The target is an HTH arsR-type domain-containing protein from bacteria.

Target sequence: MNKVEQILKILSDKNRLRIYKMLEAKRCCVCEIAYVLQIKQPSVSQHLKKMKDAGLIMSEQEGLWTNYYLTPTSQPYEKILLSVLSEWLGSDEIIQKDIEQIKSVDREMIPKE

Starting antibody Fv, with VH and VL each numbered sequentially: VH: EVKLHQSGAELVNPGASVKISCKAPGYTSTNNWLEWVKQRPGHGLEWIGEINPQTGKTNYNEKFKDKATFTADTSSNTAYMQLSSLTSDDSAVYYCAKRPRFYWGQGTTVTVSS VL: DIELTQSPSSMYASLGERVTITCKASQDVRIFLNWFQQKPGKSPKTLIYHATNLADGVPSRFSGSGSGQDYSLIISSLEFEDMGIYYCLQKFNSPLTFGGGTKLELK

In silico complex, binder last:
Amino acid sequence: MNKVEQILKILSDKNRLRIYKMLEAKRCCVCEIAYVLQIKQPSVSQHLKKMKDAGLIMSEQEGLWTNYYLTPTSQPYEKILLSVLSEWLGSDEIIQKDIEQIKSVDREMIPKE
Amino acid sequence: EVKLHQSGAELVNPGASVKISCKAPGYTSTNNWLEWVKQRPGHGLEWIGEINPQTGKTNYNEKFKDKATFTADTSSNTAYMQLSSLTSDDSAVYYCAKRPRFYWGQGTTVTVSS
Amino acid sequence: DIELTQSPSSMYASLGERVTITCKASQDVRIFLNWFQQKPGKSPKTLIYHATNLADGVPSRFSGSGSGQDYSLIISSLEFEDMGIYYCLQKFNSPLTFGGGTKLELK
Repeated sequence: MNKVEQILKILSDKNRLRIYKMLEAKRCCVCEIAYVLQIKQPSVSQHLKKMKDAGLIMSEQEGLWTNYYLTPTSQPYEKILLSVLSEWLGSDEIIQKDIEQIKSVDREMIPKE
Repeated sequence: EVKLHQSGAELVNPGASVKISCKAPGYTSTNNWLEWVKQRPGHGLEWIGEINPQTGKTNYNEKFKDKATFTADTSSNTAYMQLSSLTSDDSAVYYCAKRPRFYWGQGTTVTVSS
Repeated sequence: DIELTQSPSSMYASLGERVTITCKASQDVRIFLNWFQQKPGKSPKTLIYHATNLADGVPSRFSGSGSGQDYSLIISSLEFEDMGIYYCLQKFNSPLTFGGGTKLELK
């Protein structure tokens, strides 16, 4: 119960749902996500920290960049929940635009804060 | 800087299949989606589709969904496009390019013989 | 599908001349538009990405502008090596689409 409650609690936020779908499309840094969401990088970092602390996402270092990605899962309930959520969101216009924009943004040309 | 290297020219028979490779160096080359594009005189440039080499996820232009199949090998930083049931309409130069800047591969010429 | 209309389809220009090529999208592409050059027998070379950003190794005489549906590629002072065909590409929505090209020839 505790893991699925954490996932539902974290994904009950509109921005974190958008981040989840962007990370499903590719690995992303803070600056890319912030550009697409049109919010400040510290706000994105707070969302990513909550998602990472809940085990929903992981990160890795690539040079000076921190790239975030979805945690692989083998738990049956978690896998079913996330796949249904992903399919449900797949037809949303905001989500579709987010996915195309996150693939098109160039992190090297985004000003760093 | 990402530099993409494609496999060499192919001369193939009608009805056969061909597999084109596109290799990118380094970790960053597999982080974003790789695009496949067809170029023929008189037909301009056509987007075939894309693959995320990290996840294997694909997105095909509906026009090419029955013609092209994308795969990737992350251990070698190489993406592949297979073209099936070749006809003379498939004779073209095929390019790969990497999002977001679309730095292009050198191209692979496929010639389908009569 | 987003249609890209380039103008002109071909042109002649003199060395040192300022050249402007336009690309009109059938709908808003929110600056997700690239420009590239292709010389005969060569692969494409990206000049401008994200409407205004100069690609690595591209001379500063090239620039891009525009937003929404209307975009321009500008060569401030034409050089001999700038001959070729110029294309726009929208990366805003699937399927990705290309302009028909603009052939630039020396007068």

All structures and binding outcomes here come from computational prediction, and none has been measured.

## Trial 1: VH N52A

In the starting design, which is our first template, VH N52 in CDR-H2 makes a hydrogen bond to the backbone of target A25. Alanine removes its amide group.

The mutation is predicted to be neutral, and the template stays. VH A52 has no steady contact with the target, and VH N32 loses its hydrogen bond to target K103. Meanwhile, VH N31 and VH R99 gain hydrogen bonds to the backbone of target R27 and E100, respectively. These gains may offset the losses, leaving the original bond dispensable.

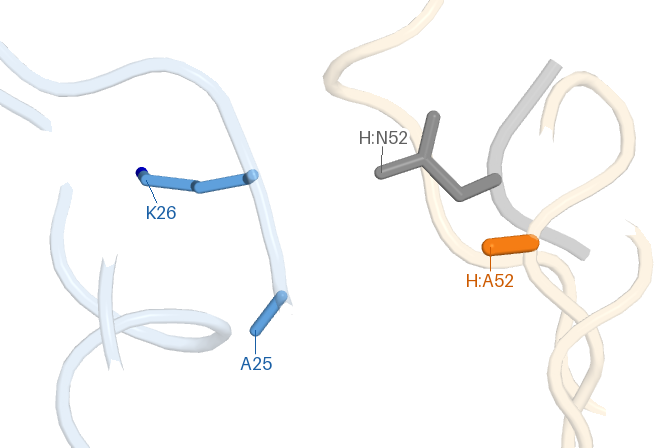
VH N52A near target A25 and K26, with the old side chain in gray, the new one in orange and target residues in blue. The close-ups each come from a single predicted structure, whose polar contacts are dashed; the description keeps to bonds found in a majority of the models.

## Trial 2: VL S94R

VL S94, in CDR-L3, only grazes target E100. Arginine puts a long, positive side chain near this acid.

The variant comes out far behind in the prediction and is dropped. It has no reliable bound pose, so its contacts cannot explain the result. Arginine may be too large for the space, or it may be repelled by nearby target K103.

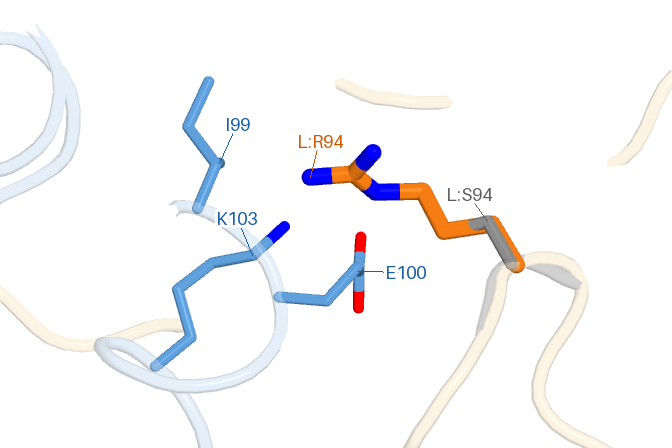
VL S94R laid onto the template's pose, with target I99, E100 and K103.

## Trial 3: VH R99K

VH R99, in CDR-H3, forms a salt bridge with target E100 and a hydrogen bond with target S104. It also lies against target K103, which shares its positive charge. Lysine keeps that charge on a smaller end group.

The prediction shows no real change, so arginine stays. VH K99 retains the salt bridge and the closeness to target K103 but loses the bond to S104. Elsewhere, VH N32 loses its bond to target K103, while VH N31, VL F32 and VL L96 gain packing with target K26, V105 and E100, respectively. The two side chains probably strike a similar balance of attraction and repulsion.

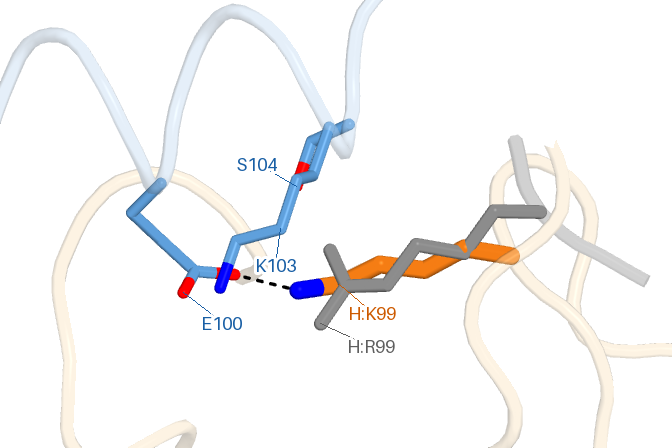
VH R99K with target E100, K103 and S104.

## Trial 4: VL N93G

VL N93, in CDR-L3, makes only slight contact with target E100. Glycine removes the side chain altogether.

This mutation is predicted to be beneficial and enters the template. VL G93 still only brushes target E100, but a salt bridge appears elsewhere, between VH K57 and target E24. The local contacts do not explain the gain. Glycine permits backbone angles that other residues disfavor, so it may let the loop relax and the Fv settle differently.

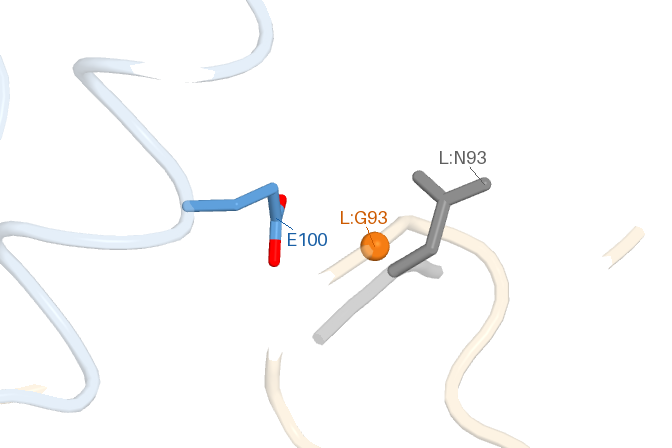
VL N93G beside target E100.

## Trial 5: VH R101D

VH R101, in CDR-H3, forms salt bridges with target D106 and E108. Aspartate shortens the side chain and reverses its charge.

The reversal is predicted to be strongly deleterious, and the template is unchanged. VH D101 loses the salt bridges and merely skims target M109, while VL N53 loses its own contact with that methionine. This acidic stretch of target loop probably needs a positive partner, and an aspartate offers repulsion where there was attraction.

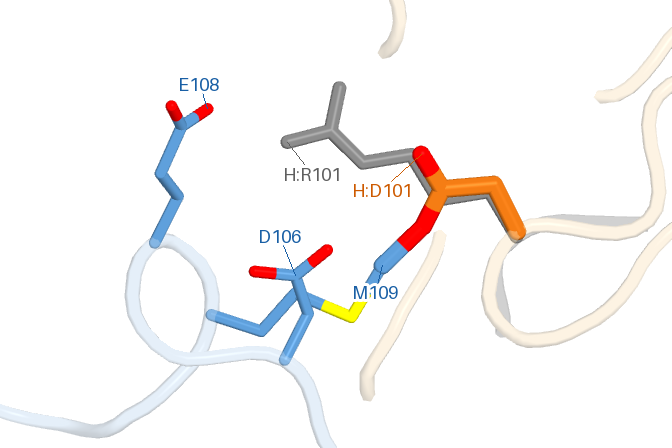
VH R101D with target D106, E108 and M109.

## Trial 6: VH R99M

VH R99 still pairs with target E100, hydrogen-bonds to target S104 and sits against the like charge of target K103. Methionine is also long and flexible, but it is uncharged.

The variant comes out ahead in the prediction and becomes the template, carrying VL N93G with it. VH M99 touches target E100, K103 and S104 only lightly. In CDR-H1, VH T30 now packs against target R27 and N67, and VH N31 against target K26. VH N32 loses its bond to target K103, and VL S94 its packing with target E100.

Arginine and lysine perform alike here, and both put a positive charge beside target K103. Relieving that repulsion, along with the cost of stripping water from a charged group, may be worth more than the salt bridge.

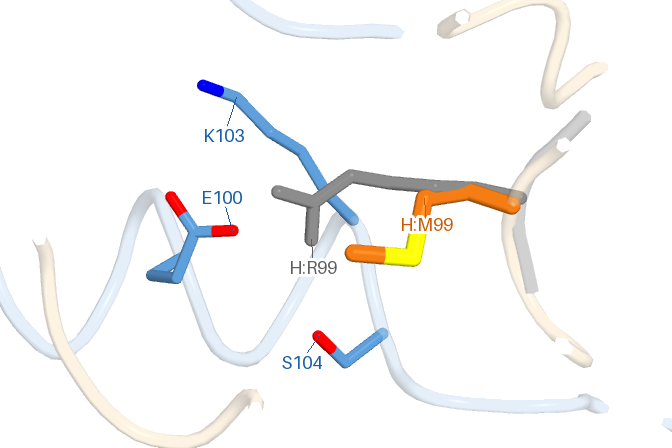
VH R99M with target E100, K103 and S104.

## Trial 7: VL Y49R

VL Y49 is a framework residue that rests against target M109 in the current template. Arginine replaces its ring with a flexible, positive side chain.

The predicted effect is neutral, and tyrosine is retained. VL R49 also packs against target M109, as VL H50 now does, but it forms no salt bridge with nearby target D106. The hydrocarbon stem of arginine can probably stand in for the ring at this contact.

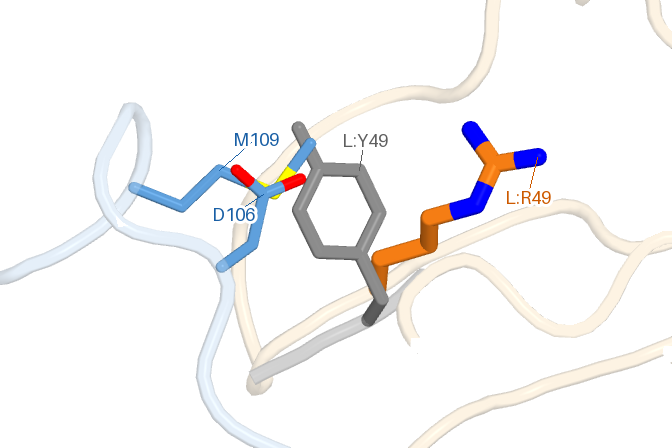
VL Y49R with target D106 and M109.

## Trial 8: VH N31L

In the template, VH N31 lies against target K26 and hydrogen-bonds to the backbone of target K103. Leucine is similar in shape but nonpolar.

The prediction puts this variant far behind, and it is discarded. No trustworthy pose emerges, so any explanation rests on the template's structure. Leucine cannot make the hydrogen bond, and it may cover a polar backbone group while leaving it without a partner.

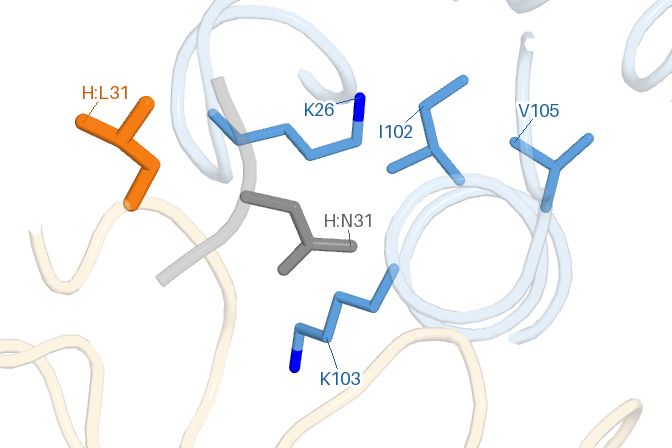
VH N31L laid onto the template's pose, with target K26, I102, K103 and V105.

## Trial 9: VL A55M

VL A55, in CDR-L2, has no consistent contact with the target. Methionine offers a longer reach.

Predicted binding is about the same, so the mutation is not kept. VL M55 makes no lasting contact either. The position appears to lie too far from the target for the extra length to matter.

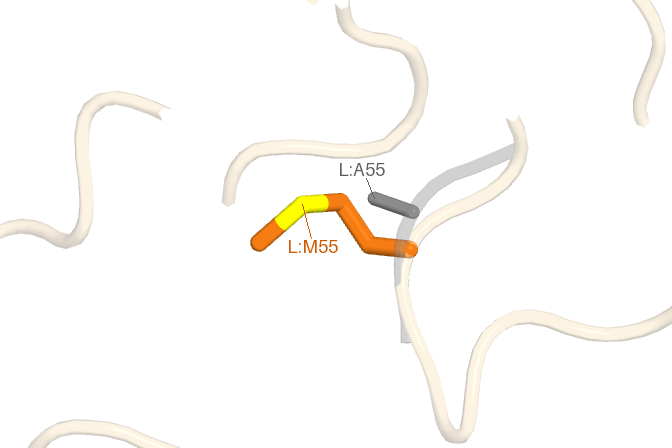
VL A55M, with no target residue close enough to be drawn.

## Trial 10: VL L96H

VL L96, in CDR-L3, packs against target E100. Histidine brings a polar ring able to form hydrogen bonds.

The substitution is predicted to be highly deleterious, and leucine stays. VL H96 does hydrogen-bond to target E100, and VH E35 is no longer close to that like-charged residue. Both changes look favorable, so the contacts do not account for the result. Position 96 usually lies where VL meets VH, and a rigid polar ring may disturb packing that leucine supports.

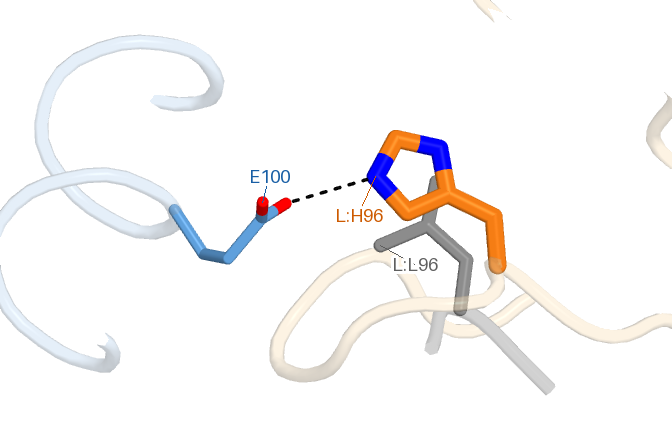
VL L96H beside target E100.

## Trial 11: VH T30E

VH T30, in CDR-H1, sits against target R27 and N67. Glutamate introduces a longer, negative side chain near the arginine.

In the prediction, the variant falls well behind the template, which is kept. VH E30 makes only glancing contact with target K26 and R27, pairs with neither, and loses the packing against target N67. Compact threonine probably fits this surface better, and nearby target E62 may repel an added acid.

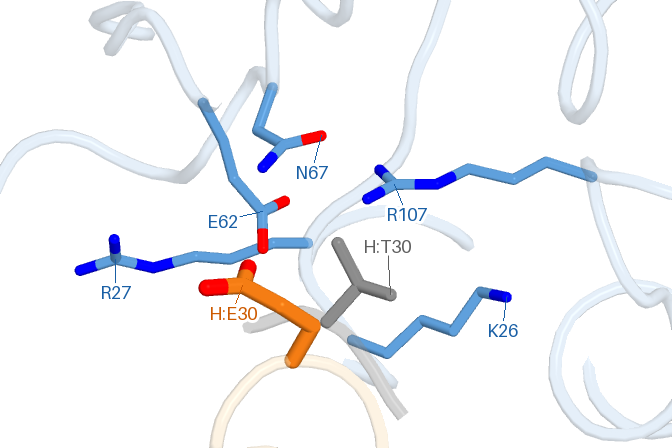
VH T30E with target K26, R27, E62, N67 and R107.

## Trial 12: VL F92Y

VL F92, in CDR-L3, lies against K97 and Q101 on a target helix. Tyrosine adds a hydroxyl to the ring.

This change is predicted to be neutral and is not carried forward. VL Y92 packs against the same residues and adds no hydrogen bond to the target. The ring that both side chains share seems to provide the contact.

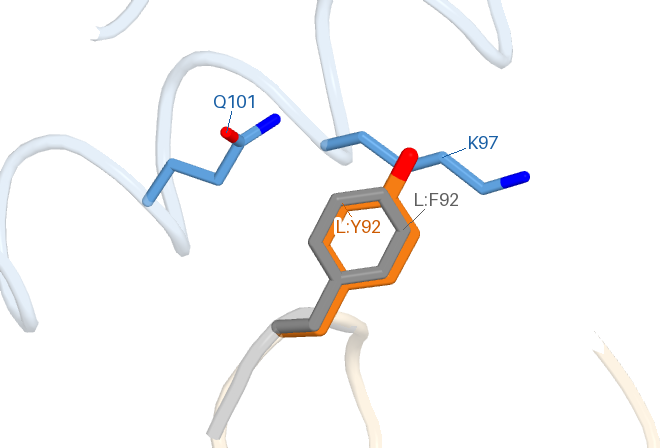
VL F92Y with target K97 and Q101.

## Trial 13: VL K91D

VL K91, in CDR-L3, packs against target S104. It hydrogen-bonds to that serine through its own backbone and also bonds to the serine's backbone. Aspartate is shorter and opposite in charge.

The mutation is predicted to be deleterious, so lysine remains. VL D91 keeps the packing and the bond from its own backbone, but the bond to the target's backbone gives way to one with the serine side chain. VH M99 gains packing with target S104, while VH P100 loses it. Lysine may be favored because it can donate a hydrogen bond to a backbone carbonyl, which a charged aspartate side chain cannot do.

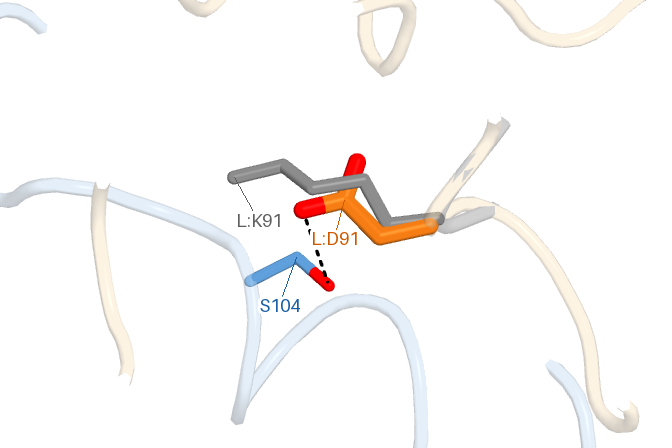
VL K91D beside target S104.

## Trial 14: VL R30T

VL R30, in CDR-L1, lies against target Y35 and Q38 and hydrogen-bonds to target Q101 and the backbone of Y35. Threonine is polar but much shorter.

The variant comes out behind by a wide margin in the prediction and is set aside. VL T30 has no stable contact with the target. Arginine's length and hydrogen-bond donors probably let it bridge two target helices, a span beyond threonine's reach.

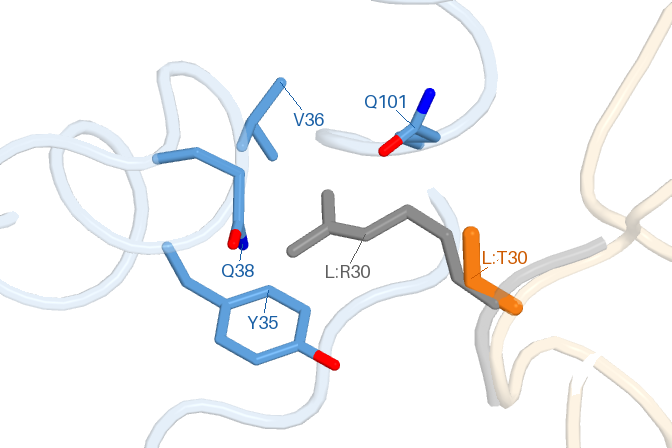
VL R30T with target Y35, V36, Q38 and Q101.

## Trial 15: VH E50Q

VH E50, in CDR-H2, packs against target K103 and forms a salt bridge with it, while sitting near the like charge of target E100. Glutamine keeps the shape and removes the charge.

The mutation is predicted to be severely deleterious, and glutamate is kept. The model finds no dependable pose for the variant. Because the shape changes so little, the lost charge is the likely cause: pairing with target K103 seems to outweigh any repulsion from target E100.

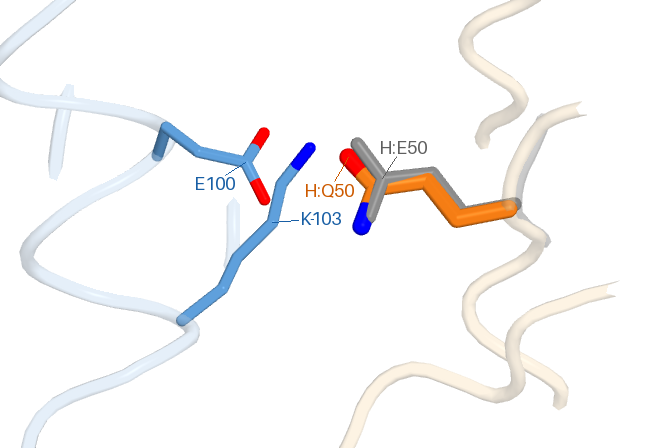
VH E50Q laid onto the template's pose, with target E100 and K103.

## What the predictions favor

The best design overall carries VH R99M / VL N93G. It comes out far ahead of the starting design in the prediction, and its interface is modelled with confidence.

Final sequences: VH: EVKLHQSGAELVNPGASVKISCKAPGYTSTNNWLEWVKQRPGHGLEWIGEINPQTGKTNYNEKFKDKATFTADTSSNTAYMQLSSLTSDDSAVYYCAKMPRFYWGQGTTVTVSS VL: DIELTQSPSSMYASLGERVTITCKASQDVRIFLNWFQQKPGKSPKTLIYHATNLADGVPSRFSGSGSGQDYSLIISSLEFEDMGIYYCLQKFGSPLTFGGGTKLELK

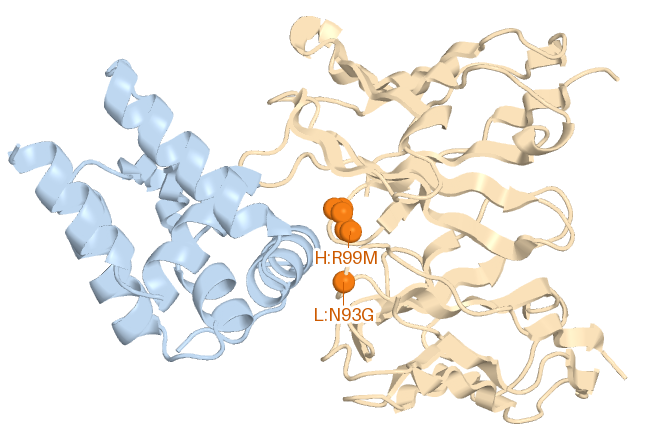
The whole final complex, with the target in pale blue, the binder in pale orange and the side chains that differ from the start as orange spheres.

The modelled interface centers on target K97 to M109, a helix and the loop after it, with further contacts around target A25 to R27 and Y35. The predictions favor an acid at VH 50 for target K103 and a long, positive side chain at VH 101 for target D106 and E108. They also favor long hydrogen-bond donors in VL: R30 for target Y35 and Q101, and K91 for target S104.

In CDR-H1, compact polar side chains are preferred, with VH T30 against target R27 and N67, and VH N31 bonded to the backbone of target K103. Near target E100, the predictions favor uncharged methionine at VH 99, glycine at VL 93 and leucine at VL 96. VH W33 and P100 and VL F32 supply further packing, though they are untested. VH 52 and VL 49, 55 and 92 tolerate the substitutions tried.

The predictions argue against removing or reversing the charges at VH 50, VH 101 and VL 91, shortening VL R30, or making VH 31 nonpolar. They also discourage arginine at VL 94, histidine at VL 96 and glutamate at VH 30. Each of these three looks like a partner for a nearby charge, but this target mixes acids and bases closely, so a side chain has to suit all of its neighbors and fit the space between them.